# Reshaping a Helical Binder for a Helix-Turn-Helix Protein

The target is an HTH cro/C1-type domain-containing protein from Desulfobacterales; the sequence shown may be one domain of it. Helix-turn-helix domains of this family typically bind DNA.

Target sequence: MDNEQFILLRKALKKTQTALADLLGVSVKAVHSYEQGWRKIPAHVERQMYFLISRKEKKGRKKACWAVSNCPPKVKRSCPAWEFQSGDMCWMIHGTQCQGHSSHDSKDVMGRCRECGVIKSLSPAFDDKGAGEGEPSK

The site joins two kinds of surface. Target residues Leu23, Leu24, Phe51, Leu52, Phe84, Met89, Met92 and Ile93 offer greasy contacts, while His44, Arg47, Arg55 and Asp88 add polar or charged ones. The binder is a 72-residue minibinder that meets this site with its first and third helices.

Starting binder sequence: SDEAILKRLDYLFTRYLLYMHRFLDTGDKKYLRRAERKQREFLREAEKSDSEEVKEMKRHFLAMVRYAEKQQ

Structure prediction before any mutation:
Amino acid sequence: MDNEQFILLRKALKKTQTALADLLGVSVKAVHSYEQGWRKIPAHVERQMYFLISRKEKKGRKKACWAVSNCPPKVKRSCPAWEFQSGDMCWMIHGTQCQGHSSHDSKDVMGRCRECGVIKSLSPAFDDKGAGEGEPSK
Amino acid sequence: SDEAILKRLDYLFTRYLLYMHRFLDTGDKKYLRRAERKQREFLREAEKSDSEEVKEMKRHFLAMVRYAEKQQ
Repeated sequence: MDNEQFILLRKALKKTQTALADLLGVSVKAVHSYEQGWRKIPAHVERQMYFLISRKEKKGRKKACWAVSNCPPKVKRSCPAWEFQSGDMCWMIHGTQCQGHSSHDSKDVMGRCRECGVIKSLSPAFDDKGAGEGEPSK
Repeated sequence: SDEAILKRLDYLFTRYLLYMHRFLDTGDKKYLRRAERKQREFLREAEKSDSEEVKEMKRHFLAMVRYAEKQQ
């Protein structure tokens, strides 16, 4: 997650920097640093941001990862996301094997999830269309 | 070692949020009980270290617990 995406999600959550800091259990300086790009956003903070937005923007947007990615049946049935019936939170689950990647190559797992339709479906704020025609940015 | 503790804390944190998400979504109390078990395991594991990294992870966790409880 880059700093612009962090700001986008905070605004989609309708939280000030101070309110978000309290919600995440971090300092306001940490939130400010993430938004300025001065500090790299830790993976666990990124996962928590996606979790929070998934709870807020939940209506009618839930899609299982195996449906979004059209997982082969054998891969799907052996995946922890299927076992836990939580394909709408697959980015939270250790040991998923999306797109041929193993759990051992976790250094950039979030990089692939960010581009996935599951993450992109979490909020209208990730949609590229409709926003410029209906309402001025606030 | 603190690295091993932090890896286990991250695992338990993630499992807690997963089960709370299922509970809030389905209303099935089995998921609430599973989440509460992971919460107890997290807090027990966090007591194994006084490092600032572990304390920070614990603050993150407790804030998310408060959030999840308010969603009930």

Every structure and every binding outcome here is computed; nothing was measured in the laboratory. Each trial alters the baseline, the best design so far, and a change is carried forward only if the prediction improves.

## 1. Asp25Gln and Met57Arg

With the starting design as the baseline, Asp25Gln plus Met57Arg lowers predicted affinity for the target, so the baseline stands. Binder Asp25, on helix 1, forms a salt bridge with target Lys62, though it also lies near the like-charged Asp88. Met57, on helix 3, has no steady contact. The variant's pose is too uncertain to read, but uncharged glutamine cannot keep the salt bridge, which may contribute to the loss.

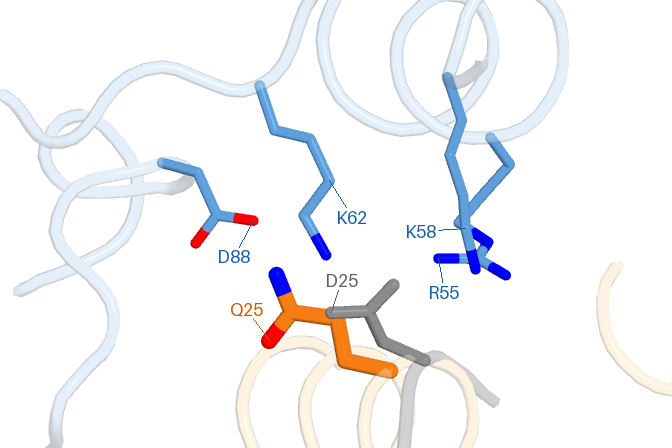
Asp25Gln beside target Arg55, Lys58, Lys62 and Asp88, with the old side chain gray, the new one orange and the target's residues blue. Only one of the repeated predictions is pictured each time, with dashes for its possible hydrogen bonds; a bond that most other predictions lack is treated as absent in the text.

## 2. Leu18Val, Ala63Val and Tyr67Phe

Taken together, these changes may well make the binder grip the target far less tightly than the baseline, by prediction, and none is kept. Leu18 packs against target Phe84, Met89 and Ile93; Ala63 against Leu24; Tyr67 against Leu23, Phe51, Leu52 and Arg55. No reliable pose shows what replaces these contacts. One possible factor is that valine is smaller than leucine and fills less space at position 18.

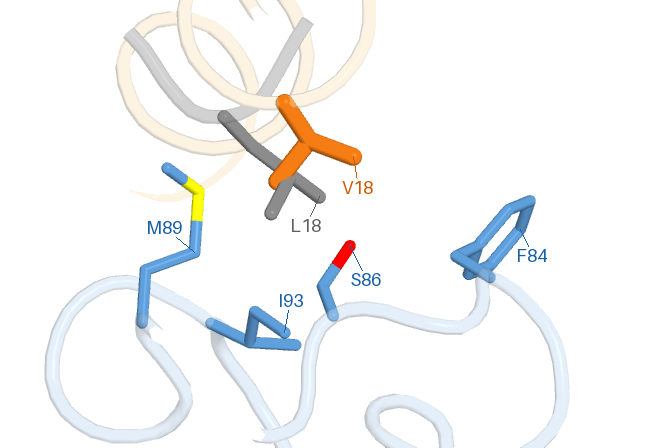
Leu18Val near target Phe84, Ser86, Met89 and Ile93.

## 3. Arg15Ala, Arg22Tyr and Asp25Glu

For this binder, the three changes are predicted to be roughly binding-neutral, and the baseline is retained. Ala15 gives up the packing of Arg15 on target Phe84. Tyr22 replaces a salt bridge to Asp88 with hydrogen bonds to Ser86 and Asp88. Glu25 trades the Lys62 salt bridge for one with Arg55, while His21 loses its hydrogen bond to Asp88. The gains and losses plausibly offset one another, since position 22 keeps polar contacts and position 25 keeps its charge.

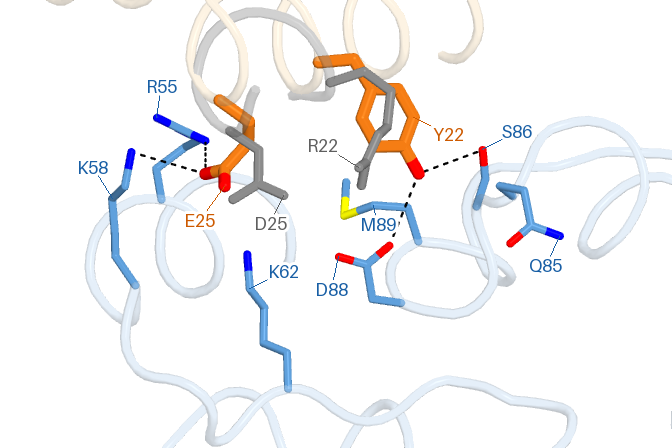
Arg22Tyr and Asp25Glu, with target Arg55, Lys58, Lys62, Gln85, Ser86, Asp88 and Met89.

## 4. Leu18Ile and Met64His

This pair is worth studying because it is predicted to impair binding to the target severely; the baseline is unchanged. Leu18 packs on target Phe84, Met89 and Ile93, and Met64, on helix 3, packs on Gln48 and Leu52. The new contacts cannot be read with confidence. Histidine is more polar than methionine, so it is probably a poorer partner for Leu52, but the trial does not separate the two changes.

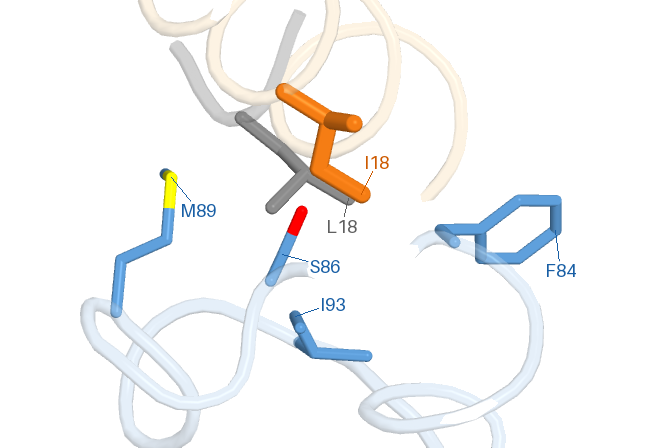
Leu18Ile facing target Phe84, Ser86, Met89 and Ile93.

## 5. Leu24Tyr and Tyr67Leu

Predicted affinity for the target: much worsened, and the baseline stays in place. Leu24 packs on target Arg55, and Tyr67 spans Leu23, Phe51, Leu52 and Arg55. The variant has no dependable pose. Leucine at 67 lacks the aromatic ring that covers this broad patch, which may account for part of the drop.

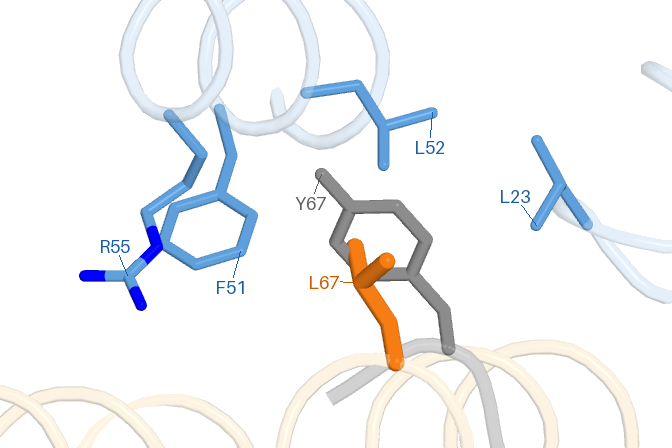
Tyr67Leu among target Leu23, Phe51, Leu52 and Arg55.

## 6. Arg15Trp, Asp25Trp and Ala63Asn

Against the baseline, this triple change sharply lowers predicted affinity for the target, and it is set aside. Arg15 packs on target Phe84, Asp25 pairs with Lys62, and Ala63 packs on Leu24. Where the new side chains settle is unclear. Tryptophan at 25 is bulky and uncharged, so the salt bridge must go; that is a likely cost, though not an isolated one.

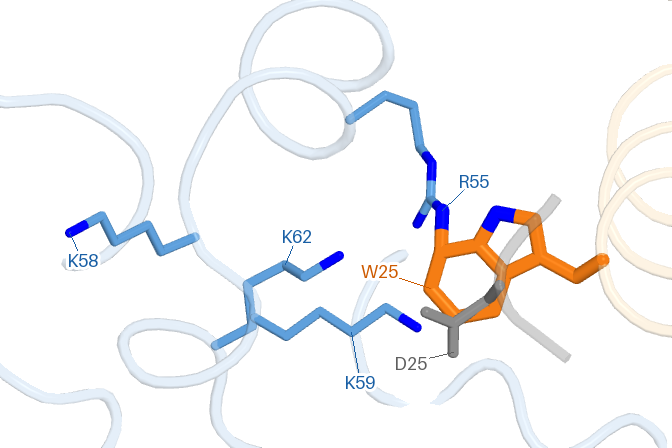
Asp25Trp near target Arg55, Lys58, Lys59 and Lys62.

## 7. Phe13Met and His60Tyr

By prediction, this variant may well bind the target far less tightly than the baseline, which therefore stands. Phe13 packs on target Gln48. The side chain of His60 hydrogen-bonds to the backbone of Leu24, and the residue also packs on Val26 and His44. No trustworthy pose shows the replacements. Tyrosine is larger than histidine and may not fit the same space.

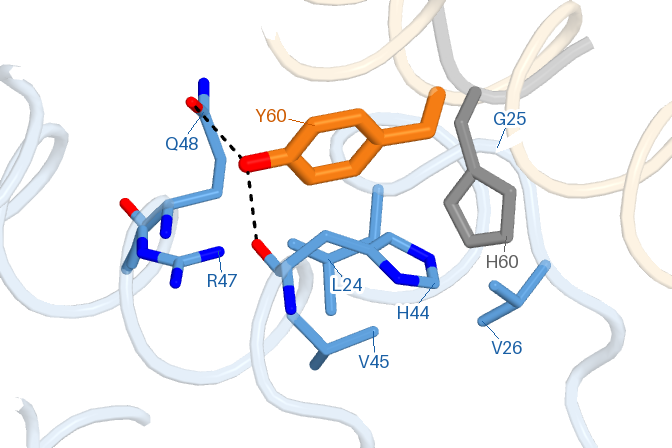
His60Tyr with target Leu24, Gly25, Val26, His44, Val45, Arg47 and Gln48.

## 8. Asp10Gln and Arg59Met

For this binder, the pair is predicted to hinder binding badly, and neither change is carried forward. Asp10 forms a salt bridge with target Arg47, while Arg59 only grazes Gly25. The variant's contacts are unresolved. Glutamine has no charge with which to hold Arg47, a reasonable but unproven source of the loss.

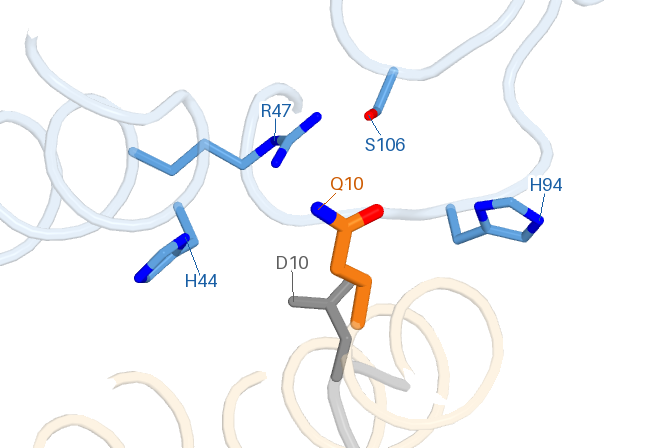
Asp10Gln beside target His44, Arg47, His94 and Ser106.

## 9. Asp10Asn, Arg15Val and Arg22Ser

This set is instructive because it is predicted to impair binding to the target; the baseline does not move. Asp10 pairs with target Arg47, Arg15 packs on Phe84, and Arg22 pairs with Asp88. The new pose is uncertain, but asparagine and serine are both uncharged, so two salt bridges cannot survive. That may explain the result, with valine's share unknown.

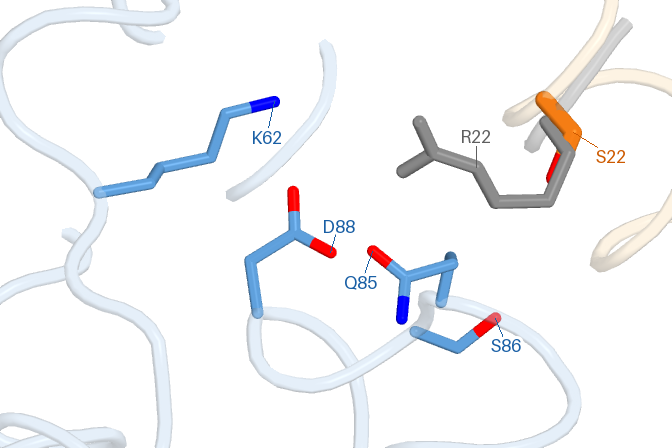
Arg22Ser near target Lys62, Gln85, Ser86 and Asp88.

## 10. Phe13Trp, Leu17Lys and Arg59Ile

Predicted affinity for the target: greatly worsened, so the baseline holds. Leu17 packs on target Phe51 and Met92, Phe13 packs on Gln48, and Arg59 makes only marginal contact with Gly25. The variant yields no firm pose. Lysine places a charge where leucine met greasy side chains, probably an unfavorable exchange.

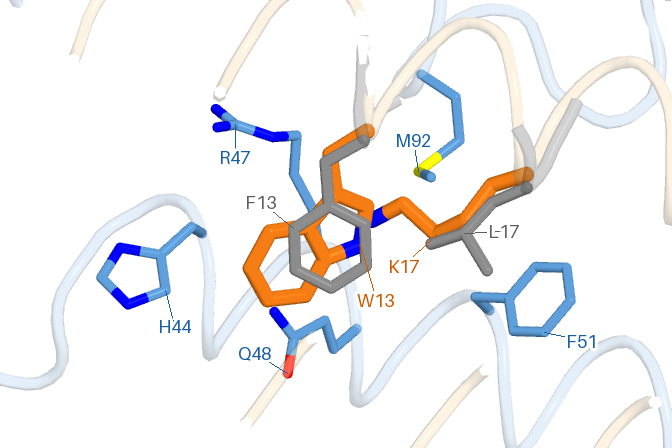
Leu17Lys and Phe13Trp with target His44, Arg47, Gln48, Phe51 and Met92.

## 11. Phe13Ile and Leu18Val

Relative to the baseline, this double change lowers predicted affinity for the target and is not kept. Here the contacts can be read. Ile13 makes only slight contact with target Gln48, and Val18 retains Met89 but loses Phe84 and Ile93. Thr14 gains a hydrogen bond to the backbone of Met92, and His60 exchanges Val26 for Leu24. The smaller side chains at 13 and 18 probably cover too little surface.

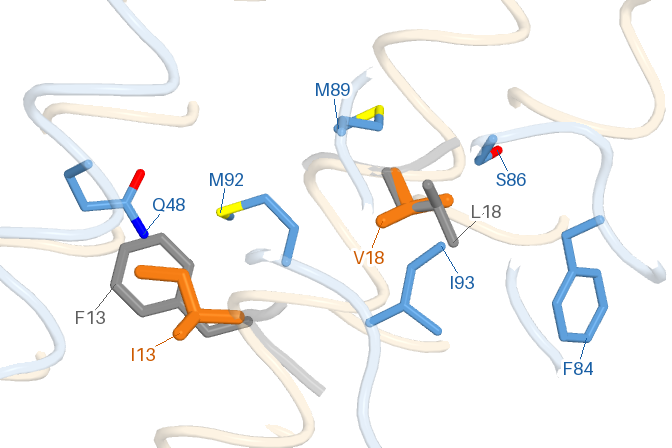
Leu18Val and Phe13Ile near target Gln48, Phe84, Ser86, Met89, Met92 and Ile93.

## 12. Thr14Ser, Leu18Tyr and His60Gln

Taken as a set, these changes may well make the binder hold the target more tightly than the baseline, by prediction, and the variant becomes the new baseline. Tyr18 hydrogen-bonds to target Ser86 and packs on Ser86, Met89 and Ile93, but loses Phe84. Gln60 keeps its packing on Val26 and His44 and adds a hydrogen bond to His44, while its backbone bonds to Gln48. Ser14 touches its neighbors only lightly. Elsewhere Asp25 loses its Lys62 salt bridge. The added polar contacts may outweigh the losses, but no single change can claim the gain.

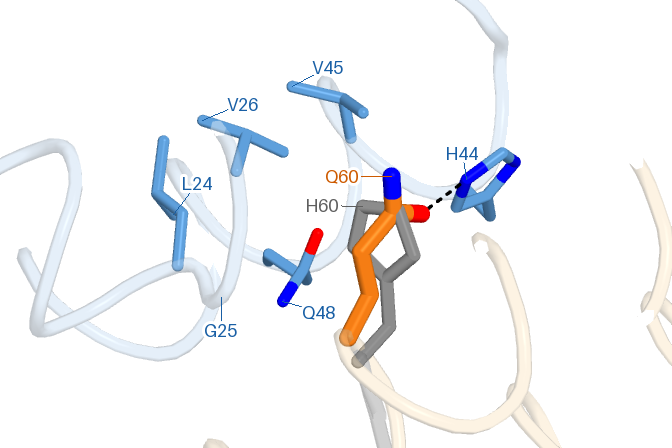
His60Gln with target Leu24, Gly25, Val26, His44, Val45 and Gln48.

## 13. Tyr18Leu, Met57Arg and Gln71Asn

For this binder, the combination is predicted to help binding, and it becomes the baseline. Leu18 returns, recovering target Phe84 while keeping Met89 and Ile93 and giving up Ser86. Arg57 still packs on His44 and now hydrogen-bonds to it as well. Position 71 has no steady contact before or after. Asp10 loses its Arg47 salt bridge, yet the prediction still improves. The new bond at 57 is a plausible contributor, not a proven one.

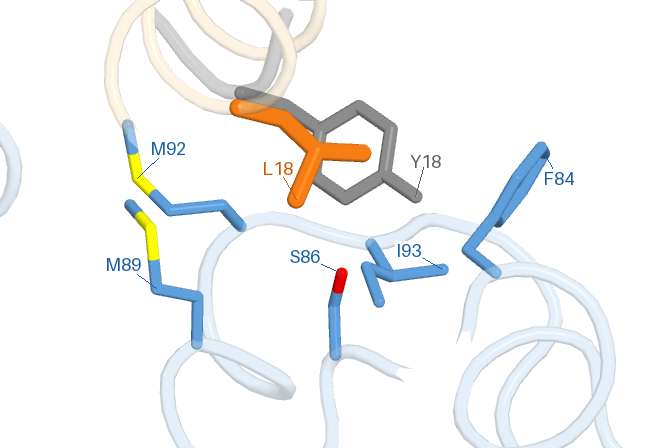
Tyr18Leu among target Phe84, Ser86, Met89, Met92 and Ile93.

## 14. Leu24Gln, Arg57Asn and Ala63Lys

This trio is worth examining because it is predicted to impair binding to the target severely, and the baseline remains. Leu24 packs on target Arg55, Arg57 bonds to and packs on His44, and Ala63 lies lightly against Asp22, Leu23, Leu24 and Gly25. The new arrangement cannot be trusted. Lysine is much larger than alanine and may crowd that spot, though the other changes could matter as much.

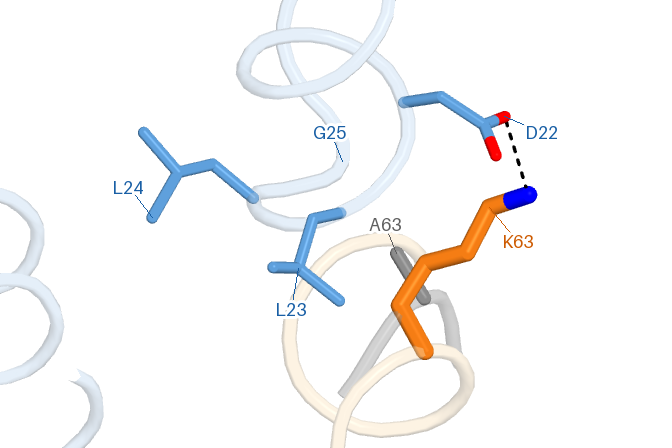
Ala63Lys near target Asp22, Leu23, Leu24 and Gly25.

## 15. Tyr11Phe and Met64Gln

Predicted affinity for the target: strongly worsened, leaving the baseline as it was. Phe11 still packs on target His94, as Tyr11 did. Gln64 loses the packing of Met64 on Gln48 and Leu52, and its side chain instead hydrogen-bonds to the backbone of Leu23. His21 also loses its packing on Arg55, and Tyr67 loses Phe51. Polar glutamine is probably a poor substitute for methionine in this largely greasy area.

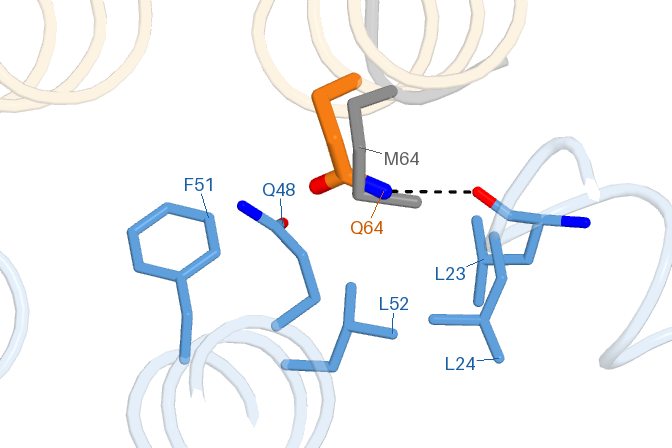
Met64Gln beside target Leu23, Leu24, Gln48, Phe51 and Leu52.

## 16. Arg22Met, Asp25Glu and Arg59Phe

Compared with the baseline, these changes lower predicted affinity for the target, so they go no further. Arg22 had hydrogen bonds to target Ser86 and to the backbone of Gln85; Met22 packs on Phe84 instead. Glu25 loses the Arg55 salt bridge that Asp25 held, and Phe59 touches Gly25 as faintly as arginine did. His21 loses its contacts with Arg55 and its bond to Asp88. The loss of polar and charged contacts fits the decline.

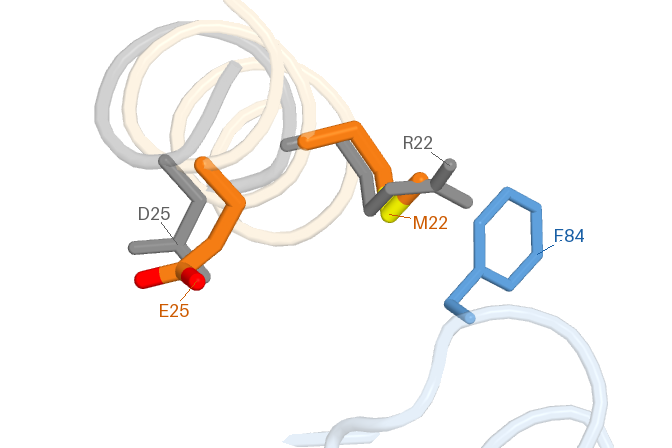
Arg22Met and Asp25Glu, with target Phe84.

## 17. Ser14Asn and His21Asp

By prediction, this pair may well bind the target more tightly than the baseline, and it becomes the new baseline. Asn14 gives up a hydrogen bond to target Arg47, gains one to His94, and packs on both Met92 and His94. Asp21 replaces hydrogen bonds to Arg55 and Asp88 with a salt bridge to Arg55, while still packing on Met89. A negative charge suits positively charged Arg55, which may help, but the two changes are not separated.

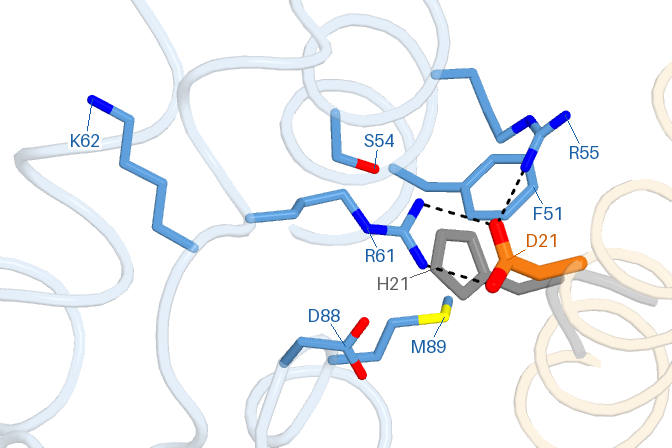
His21Asp with target Phe51, Ser54, Arg55, Arg61, Lys62, Asp88 and Met89.

## 18. Leu24Phe and Tyr67Met

For this binder, the two changes are predicted to hinder binding by a wide margin, and the baseline is kept. Phe24 still packs on target Arg55. Met67 retains Phe51 and Leu52 and gains Gln48, but loses Leu23 and Arg55. The whole pose shifts: Phe13 leaves Gln48 and Asn14 leaves Met92, while Asp10 gains contact with His94. Losing the aromatic ring at 67 may be part of the cause.

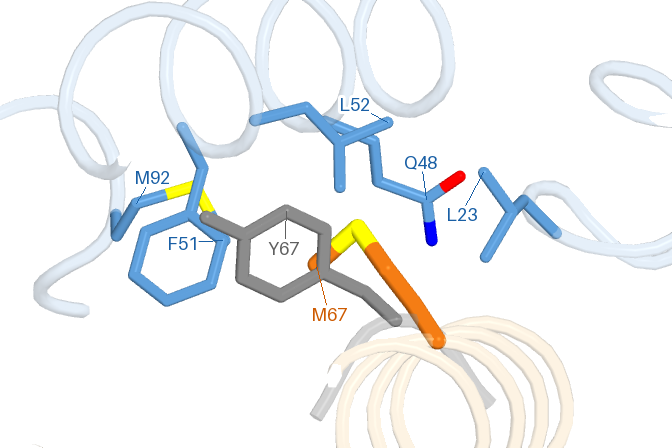
Tyr67Met near target Leu23, Gln48, Phe51, Leu52 and Met92.

## 19. Arg15Ser and Leu24Gln

This pair merits attention because it is predicted to impair binding to the target, and the baseline is unaltered. Ser15 loses the packing of Arg15 on target Phe84. Gln24 exchanges packing on Arg55 for a hydrogen bond to it, and Asp25 again lies close to like-charged Asp88. The new bond evidently does not make up for the other effects, perhaps because both new side chains offer less greasy surface.

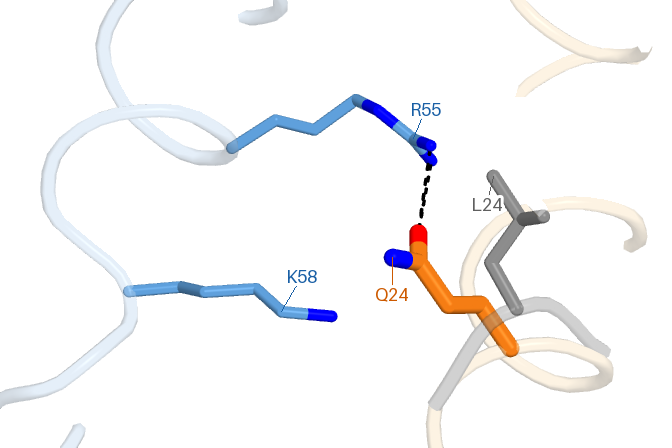
Leu24Gln beside target Arg55 and Lys58.

## The best design

The best design is the one from trial 17. It differs from the start by Thr14Asn, His21Asp, Met57Arg, His60Gln and Gln71Asn, and its predicted binding is far better than the starting design's.

Final binder sequence: SDEAILKRLDYLFNRYLLYMDRFLDTGDKKYLRRAERKQREFLREAEKSDSEEVKERKRQFLAMVRYAEKNQ

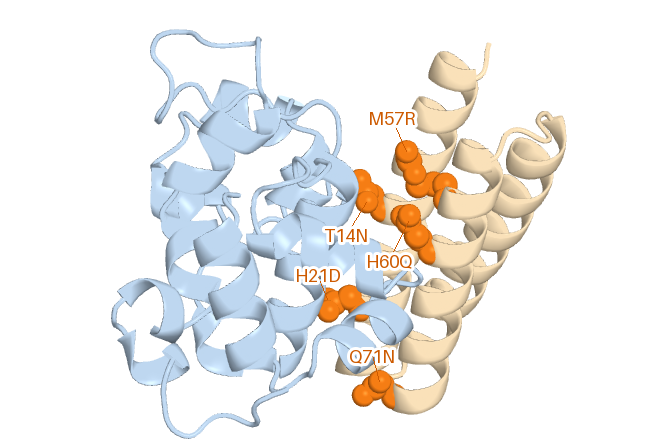
The whole complex, with the target pale blue, the binder pale orange and the side chains that differ from the start shown as orange spheres.

## What this target wants from a binder

The predictions favor a greasy core framed by polar contacts. On helix 1, keep Phe13, Leu17 and Leu24: every set that replaced one of them fell, although none was tested alone. Leucine is the safest choice at 18. Valine and isoleucine appeared only in losing sets, whereas tyrosine appeared in a winning one. On helix 3, keep Tyr67 as the broad aromatic contact, Met64 as a greasy one, and Ala63 small.

Around that core, match charge and polarity. Aspartate at 21 can pair with target Arg55, and a negative charge at 25 can do likewise, though glutamate there gave mixed results. Asparagine at 14 and glutamine at 60 both belong to improved designs and reach His94 and His44. Arginine at 57 also reaches His44, but it appeared in one losing set as well as a winning one. Position 22 seems to want a side chain capable of polar contacts: arginine serves, and tyrosine held level.

Avoid a charge at 17, polar replacements at 64 and bulk at 63. The evidence is thinner elsewhere. Asp10 looked important early, yet a later design improved without its salt bridge. Position 15 tolerated alanine in one set, and the role of 59 is unresolved. Since changes came in groups, these are preferences to test one at a time, not settled rules.